User: The starting design is a 64-residue minibinder against the GST C-terminal domain of glutathione S-transferase omega-like 2 from Schizosaccharomyces pombe.

Target: PSSLRTKIDELNDYFYDTVNNGVYKTGFATTAEAYEKNVRVVFQGLDRLEQVLKESKGPFLLGDHLTETDVRLYTTIVRFDPVYVQHFKCNIGTIRHNYPHINQWLKRLYWKHPAFHETTDFKHIKCHY

Starting design: SEEEEYRRVTLMLLKALEEEEKQAERYLKEIEANGNKKLEPRYEHIKDIVEDIKEDKKKLRRYL

A model of the two together, with the target as the first chain:
Amino acid sequence: PSSLRTKIDELNDYFYDTVNNGVYKTGFATTAEAYEKNVRVVFQGLDRLEQVLKESKGPFLLGDHLTETDVRLYTTIVRFDPVYVQHFKCNIGTIRHNYPHINQWLKRLYWKHPAFHETTDFKHIKCHY
Amino acid sequence: SEEEEYRRVTLMLLKALEEEEKQAERYLKEIEANGNKKLEPRYEHIKDIVEDIKEDKKKLRRYL
């Protein structure tokens, strides 16, 4: 929907920087100072995502319509607990325990839409659903 | 239609997976350029992510 284009672009840029790329910046950090800065940014991004989902008028970030913003975030969030928490040290909290609205959103996408359900049968995350 | 919506979502997911694959591959290339890549513990996890994405893209294309 073109009426949402500006919001989509702003959210995509923000979440790309904080979440999608933030997990790599955290895992790739070579100093304690860089790690501490980068991991905090990731969880600031997750805090914002949690609030956006809490306030949403529908099942998706921007309401009743699934947009590219949901889909781009899904590709990182689905791996967050089994990969980025465990192996990239993004470990201040977990989606499952600390972000109930994100967790609910993730399960909703995974189970309600065949594209997500049938192609995200990751060995590591399957046992959590 | 419902089939058109599923196709649209499938195409969006393919695009997002392609972008994530390119991102992961850039990090692999940087690790490989900067020294002994096999000793970097995240190297193997990033390779696993790339392989999972390639499998997912193959499955998604069957629905188009």

How does it sit?

Advisor: It lays two helices across the target. On the first, V9, M12, L13 and A16 cover a patch around target V71 and F116, while E19 and E20 form salt bridges with target R72 and R79. Further along, Q23, Y27 and I31 meet the surface around target Y24 and F28. The second helix runs back past target F88, H87, T119 and E118.

All structures and outcomes here are computed, and none has been confirmed by experiment. Each mutant is compared with the template, the best design up to that point.

User: What do Y27→A and I53→L do?

Advisor: This mutant comes out behind in the prediction. Alanine still touches target Y24 and F28 but cannot make tyrosine's hydrogen bond to target N21. Position 53 only grazes target R79 either way, so the lost tyrosine is the likelier cause.

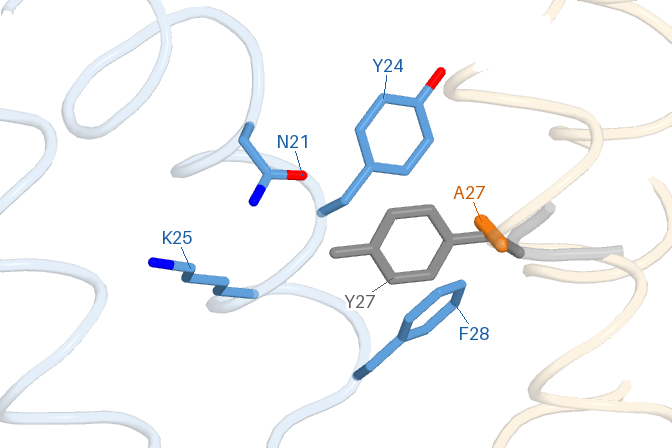
Y27→A beside target N21, Y24, K25 and F28, with the old side chain gray, the new one orange and target residues blue. In every panel, a dashed line is a polar contact in that particular model; some don't hold up in repeat predictions, and the text doesn't count them.

User: And Y6→H, M12→P and R42→H?

Advisor: The prediction puts them behind. Position 6 lets go of target H113 and P114, position 12 of target T67 and E68, and position 42 of target H87. Proline may also strain the first helix, though the three effects cannot be separated.

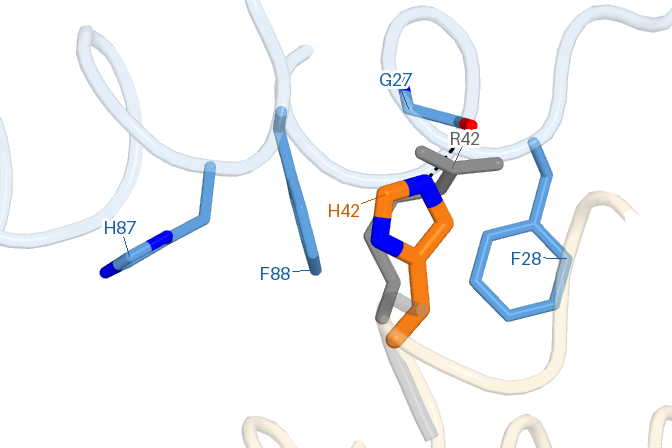
R42→H with target G27, F28, H87 and F88.

User: What about M12→I with Q23→A?

Advisor: That pair comes out far behind. Isoleucine keeps target E68 and V71 but misses T67. Alanine gives up glutamine's hydrogen bonds to target Y16 and N21 and its contact with Y24, probably leaving that site underfilled.

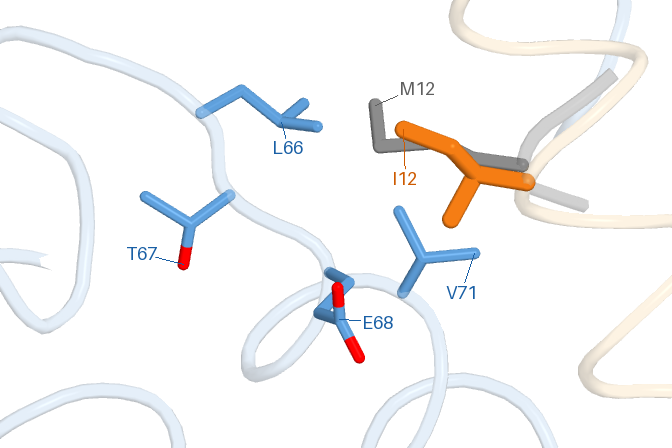
M12→I with target L66, T67, E68 and V71.

User: How do E30→K and I31→L fare?

Advisor: They come out about level, so the template stays. Position 30 has no lasting target contact with either charge, and leucine rests against target F28 as isoleucine does.

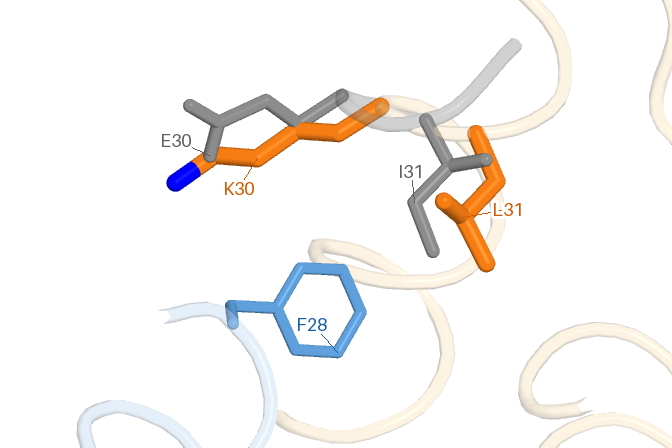
I31→L and E30→K with target F28.

User: What happens with T10→I and R42→F?

Advisor: This mutant comes out ahead in the prediction and becomes the template. On the second helix, phenylalanine trades arginine's hydrogen bond to the target G27 backbone for a place among target Y24, F28 and F88, and binder L39 now meets target F28 and T30. A ring plausibly suits this aromatic cluster. Position 10 only brushes target A115 before and after, though its contribution cannot be excluded.

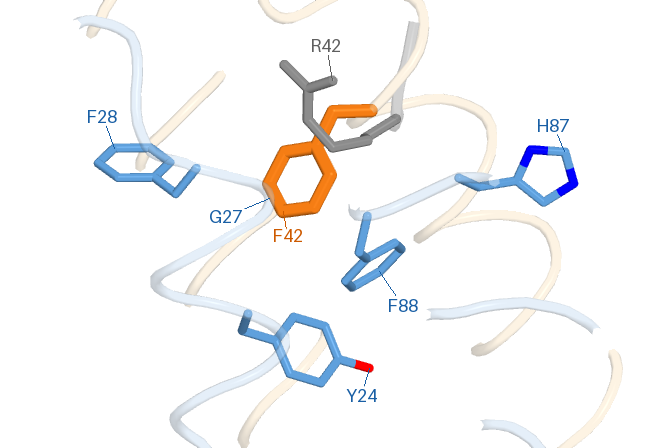
R42→F with target Y24, G27, F28, H87 and F88.

User: And A16→L with A24→W?

Advisor: They fall far behind. In the template, A16 lies against target V71 and R72, and A24 against target Y24. The mutant cannot be placed reliably, so its contacts are unknown. One or both sites may lack room for a large side chain.

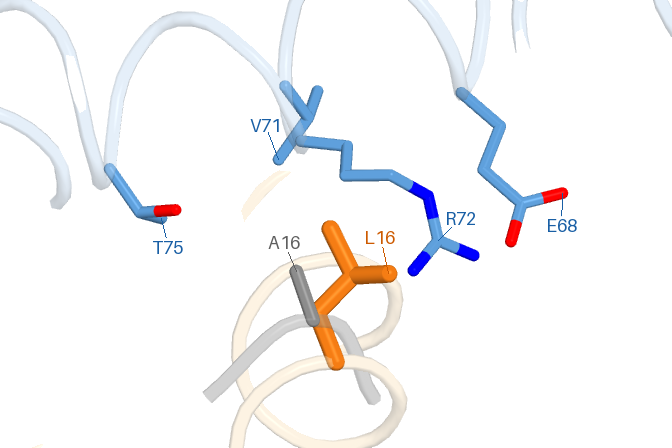
A16→L with target E68, V71, R72 and T75.

User: What of V9→I and E20→D?

Advisor: The prediction is about even, and neither is kept. Isoleucine adds target A115 to its contacts with L66 and F116. The shorter aspartate holds the hydrogen bond to target T75 but loses target Y84 and the R79 salt bridge. Gain and loss may cancel, or both may be small.

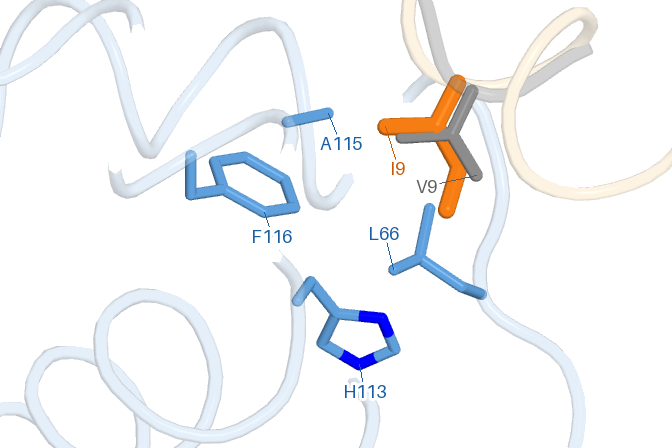
V9→I with target L66, H113, A115 and F116.

User: How about Y6→R, Y27→T and D52→E?

Advisor: These come out roughly level, leaving the template unchanged. Position 6 loses its target contacts, and T27 retains only target Y24. The longer glutamate at 52 reaches a salt bridge with target R79 and a hydrogen bond to target H124, which may compensate.

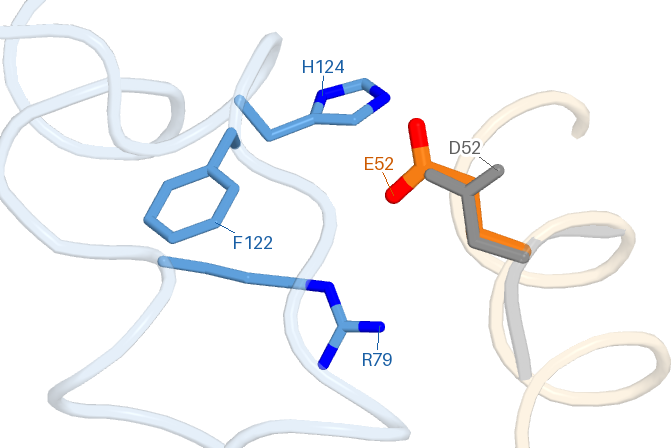
D52→E with target R79, F122 and H124.

User: What do Y6→S and Q23→L give?

Advisor: A mutant that comes out ahead, so both are carried forward. Leucine gives up glutamine's hydrogen bonds but lies against target Y16, N20, N21 and Y24, suggesting that filling this site matters more than polar bonding. Serine hydrogen-bonds to target H113, which binder I10 now touches too. Either substitution could be responsible.

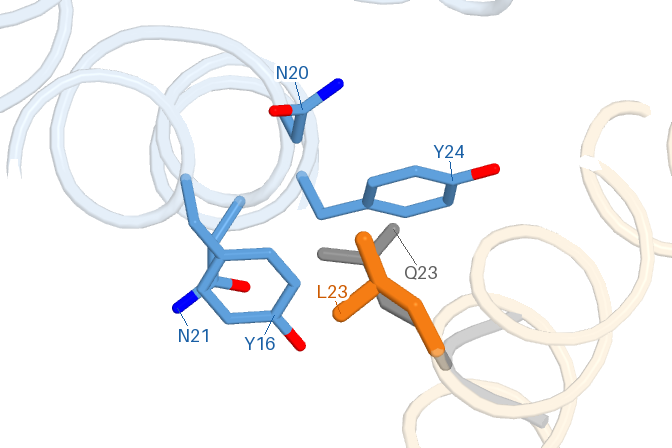
Q23→L with target Y16, N20, N21 and Y24.

User: And V9→I, N34→Q and I49→V?

Advisor: The result is roughly a tie, and the template stands. I9 meets the same target residues as valine, and Q34 merely skims target F28. The smaller V49 loosens its contact with target V83, Y84 and F88, without evident net cost.

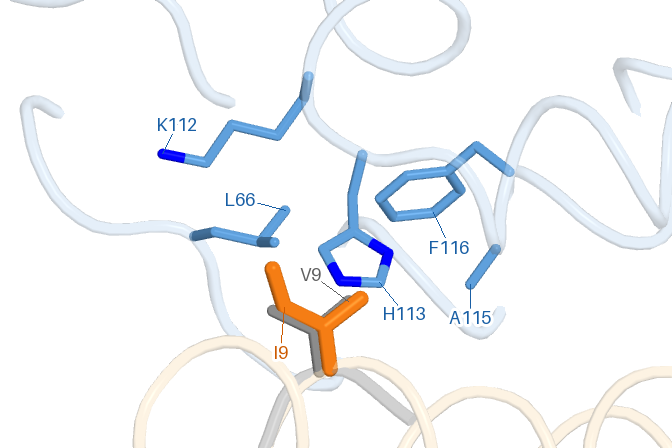
V9→I with target L66, K112, H113, A115 and F116.

User: What about R8→L, L23→A and F42→G?

Advisor: In the prediction they land far behind. L8 loses arginine's hydrogen bond to the target L66 backbone, A23 hardly reaches target Y16 and Y24, and G42 all but vacates the aromatic cluster. Binder L39 also leaves target F28 and T30. Lost packing probably explains much of this, and glycine may weaken the helix.

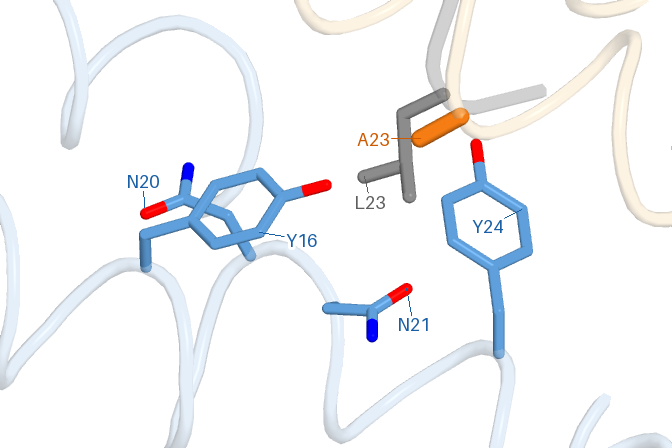
L23→A with target Y16, N20, N21 and Y24.

User: How do S6→Q, L39→F and D48→S do?

Advisor: They come out behind. Hydrogen bonds disappear between position 6 and target H113, and between position 48 and target H128. Although larger, F39 only grazes target T30, whereas leucine sits against both F28 and T30, so shape may count for more than bulk.

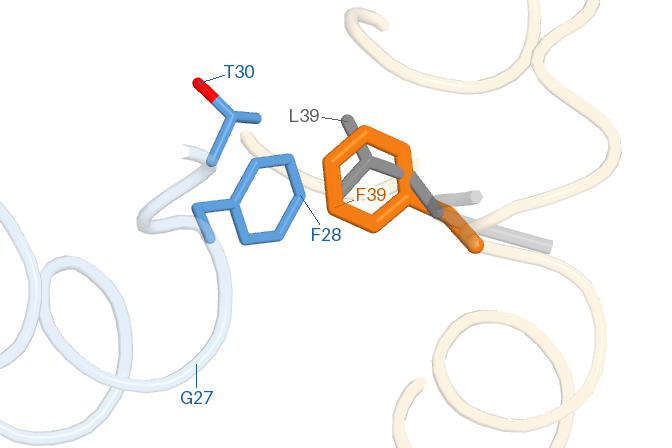
L39→F with target G27, F28 and T30.

User: And R26→K, L39→A and D52→G?

Advisor: The prediction places this mutant behind the template. Lysine lacks arginine's hydrogen bond to target Y16, alanine no longer reaches target F28 or T30, and glycine drops the contact with target H124. Any of these losses could contribute.

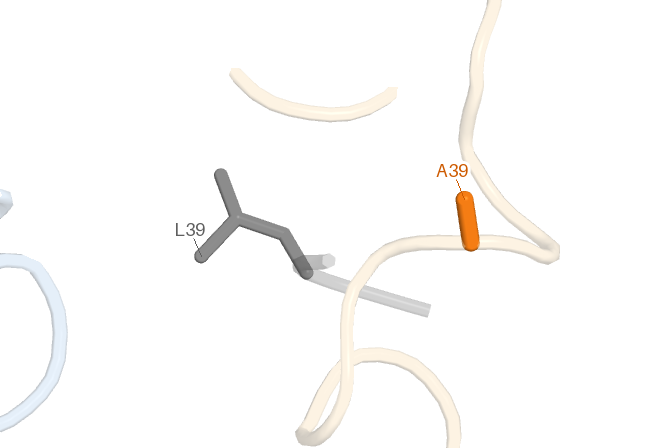
L39→A, with the old binder laid onto the new pose and no target residue close enough to draw.

User: What follows from H45→T and D56→E?

Advisor: They come out about even and are not adopted. Threonine loses the hydrogen bond to target H87 but touches both it and F88. Glutamate preserves the salt bridge to target R79 and the contact with T119, so either acid seems to serve.

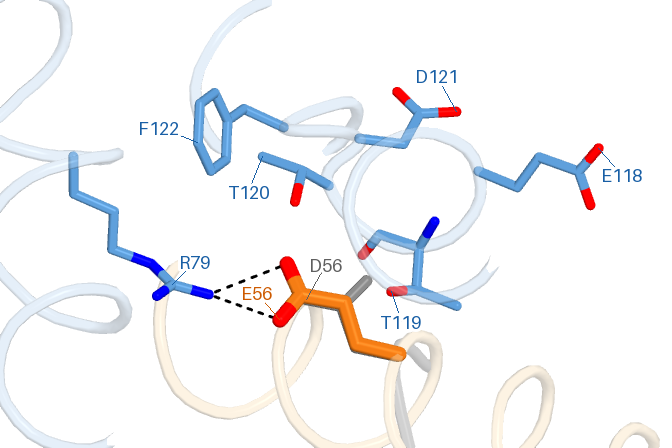
D56→E with target R79, E118, T119 and F122.

User: What about N34→Q, I49→V and Y63→M?

Advisor: Together they come out ahead in the prediction and form the new template. Near the end of the second helix, methionine gives up a hydrogen bond to target E118 but lies across target P114, A115 and E118, a surface that may suit a flexible nonpolar chain. V49 keeps target F88, Q34 skims target F28, and binder D52 gains a salt bridge to target R79. The substitutions at 34 and 49 come out level when combined with V9→I, which points toward M63 without strictly isolating it.

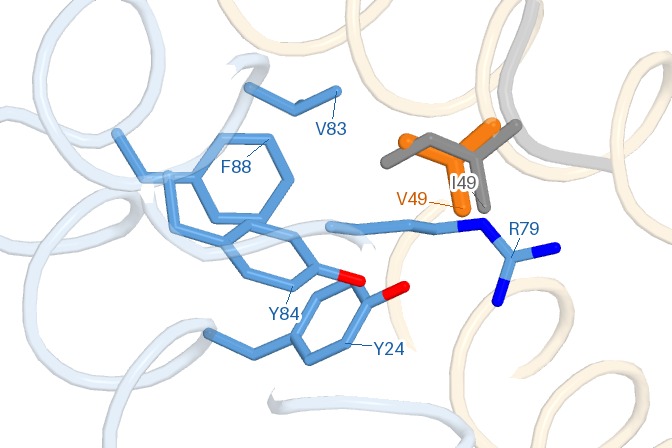
I49→V with target Y24, R79, V83, Y84 and F88.

User: And V49→M with M63→P?

Advisor: This pair ends up far behind. M49 adds contacts with target V83 and Y84, but P63 loses target P114, A115 and E118. On the neighboring helix, S6 loses its backbone hydrogen bond to target H113, and L13 leaves target Y74. Proline may be unsettling that whole end of the interface.

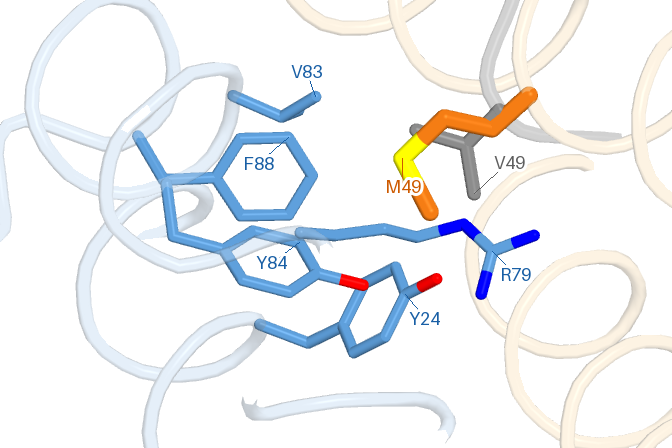
V49→M with target Y24, R79, V83, Y84 and F88.

User: How do L13→I and L23→W compare?

Advisor: They come out behind in the prediction. Isoleucine, branching closer to the backbone, misses target Y74. Tryptophan keeps target Y16 and N20 but loses N21 and Y24, perhaps being too large to settle there. Binder D52 also loses its salt bridges to target R79 and K123.

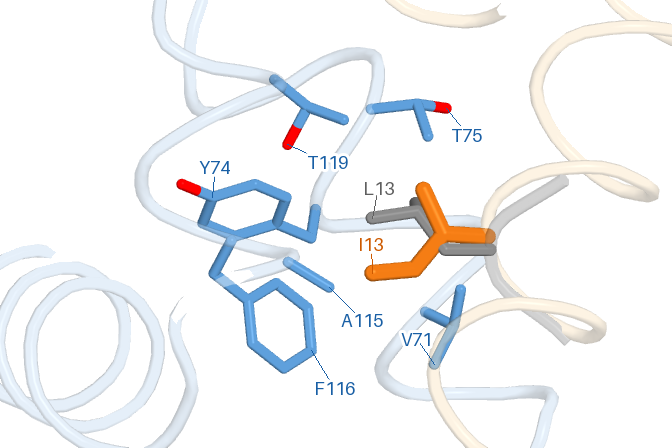
L13→I with target V71, Y74, T75, A115, F116 and T119.

User: Which design is best overall?

Advisor: The one carrying Y6→S, T10→I, Q23→L, N34→Q, R42→F, I49→V and Y63→M. It comes out far ahead of the starting design, with a confidently predicted interface.

Final design: SEEEESRRVILMLLKALEEEEKLAERYLKEIEAQGNKKLEPFYEHIKDVVEDIKEDKKKLRRML

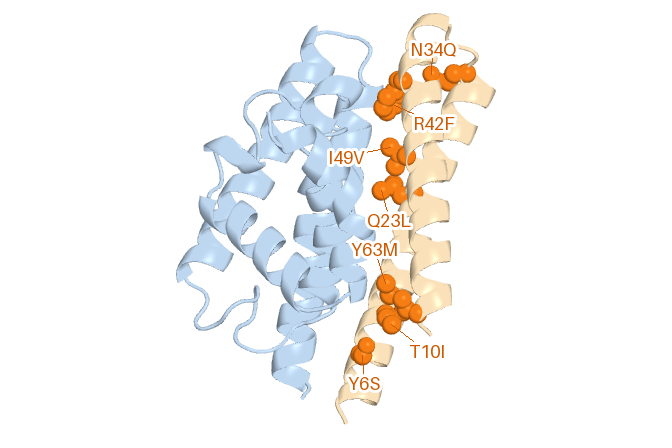
The final complex, with the target pale blue, the binder pale orange and side chains that differ from the start as orange spheres.

User: What does this target want from a binder?

Advisor: The predictions favor fitted nonpolar side chains at both ends of the interface, with acids between. Because the substitutions come in groups, each position's preference is an inference.

Around target Y24, F28 and F88, they favor an aromatic ring at binder position 42 and leucines at 23 and 39, supported by Y27. At the other end, binder V9, M12 and L13 cover the patch around target V71 and F116, a small polar S6 bonds to target H113, and a flexible M63 lies over target P114 and A115. In between, binder E19 pairs with target R72, and binder D52 and D56 with target R79 and K123. Modest changes at binder positions 9, 31, 45 and 56 appear tolerated.

The predictions argue against proline in the binder's helices, enlarging A16 and A24 together, stripping positions 23, 39 or 42 down to alanine or glycine, and replacing the leucines at 23 or 39 with bulky rings.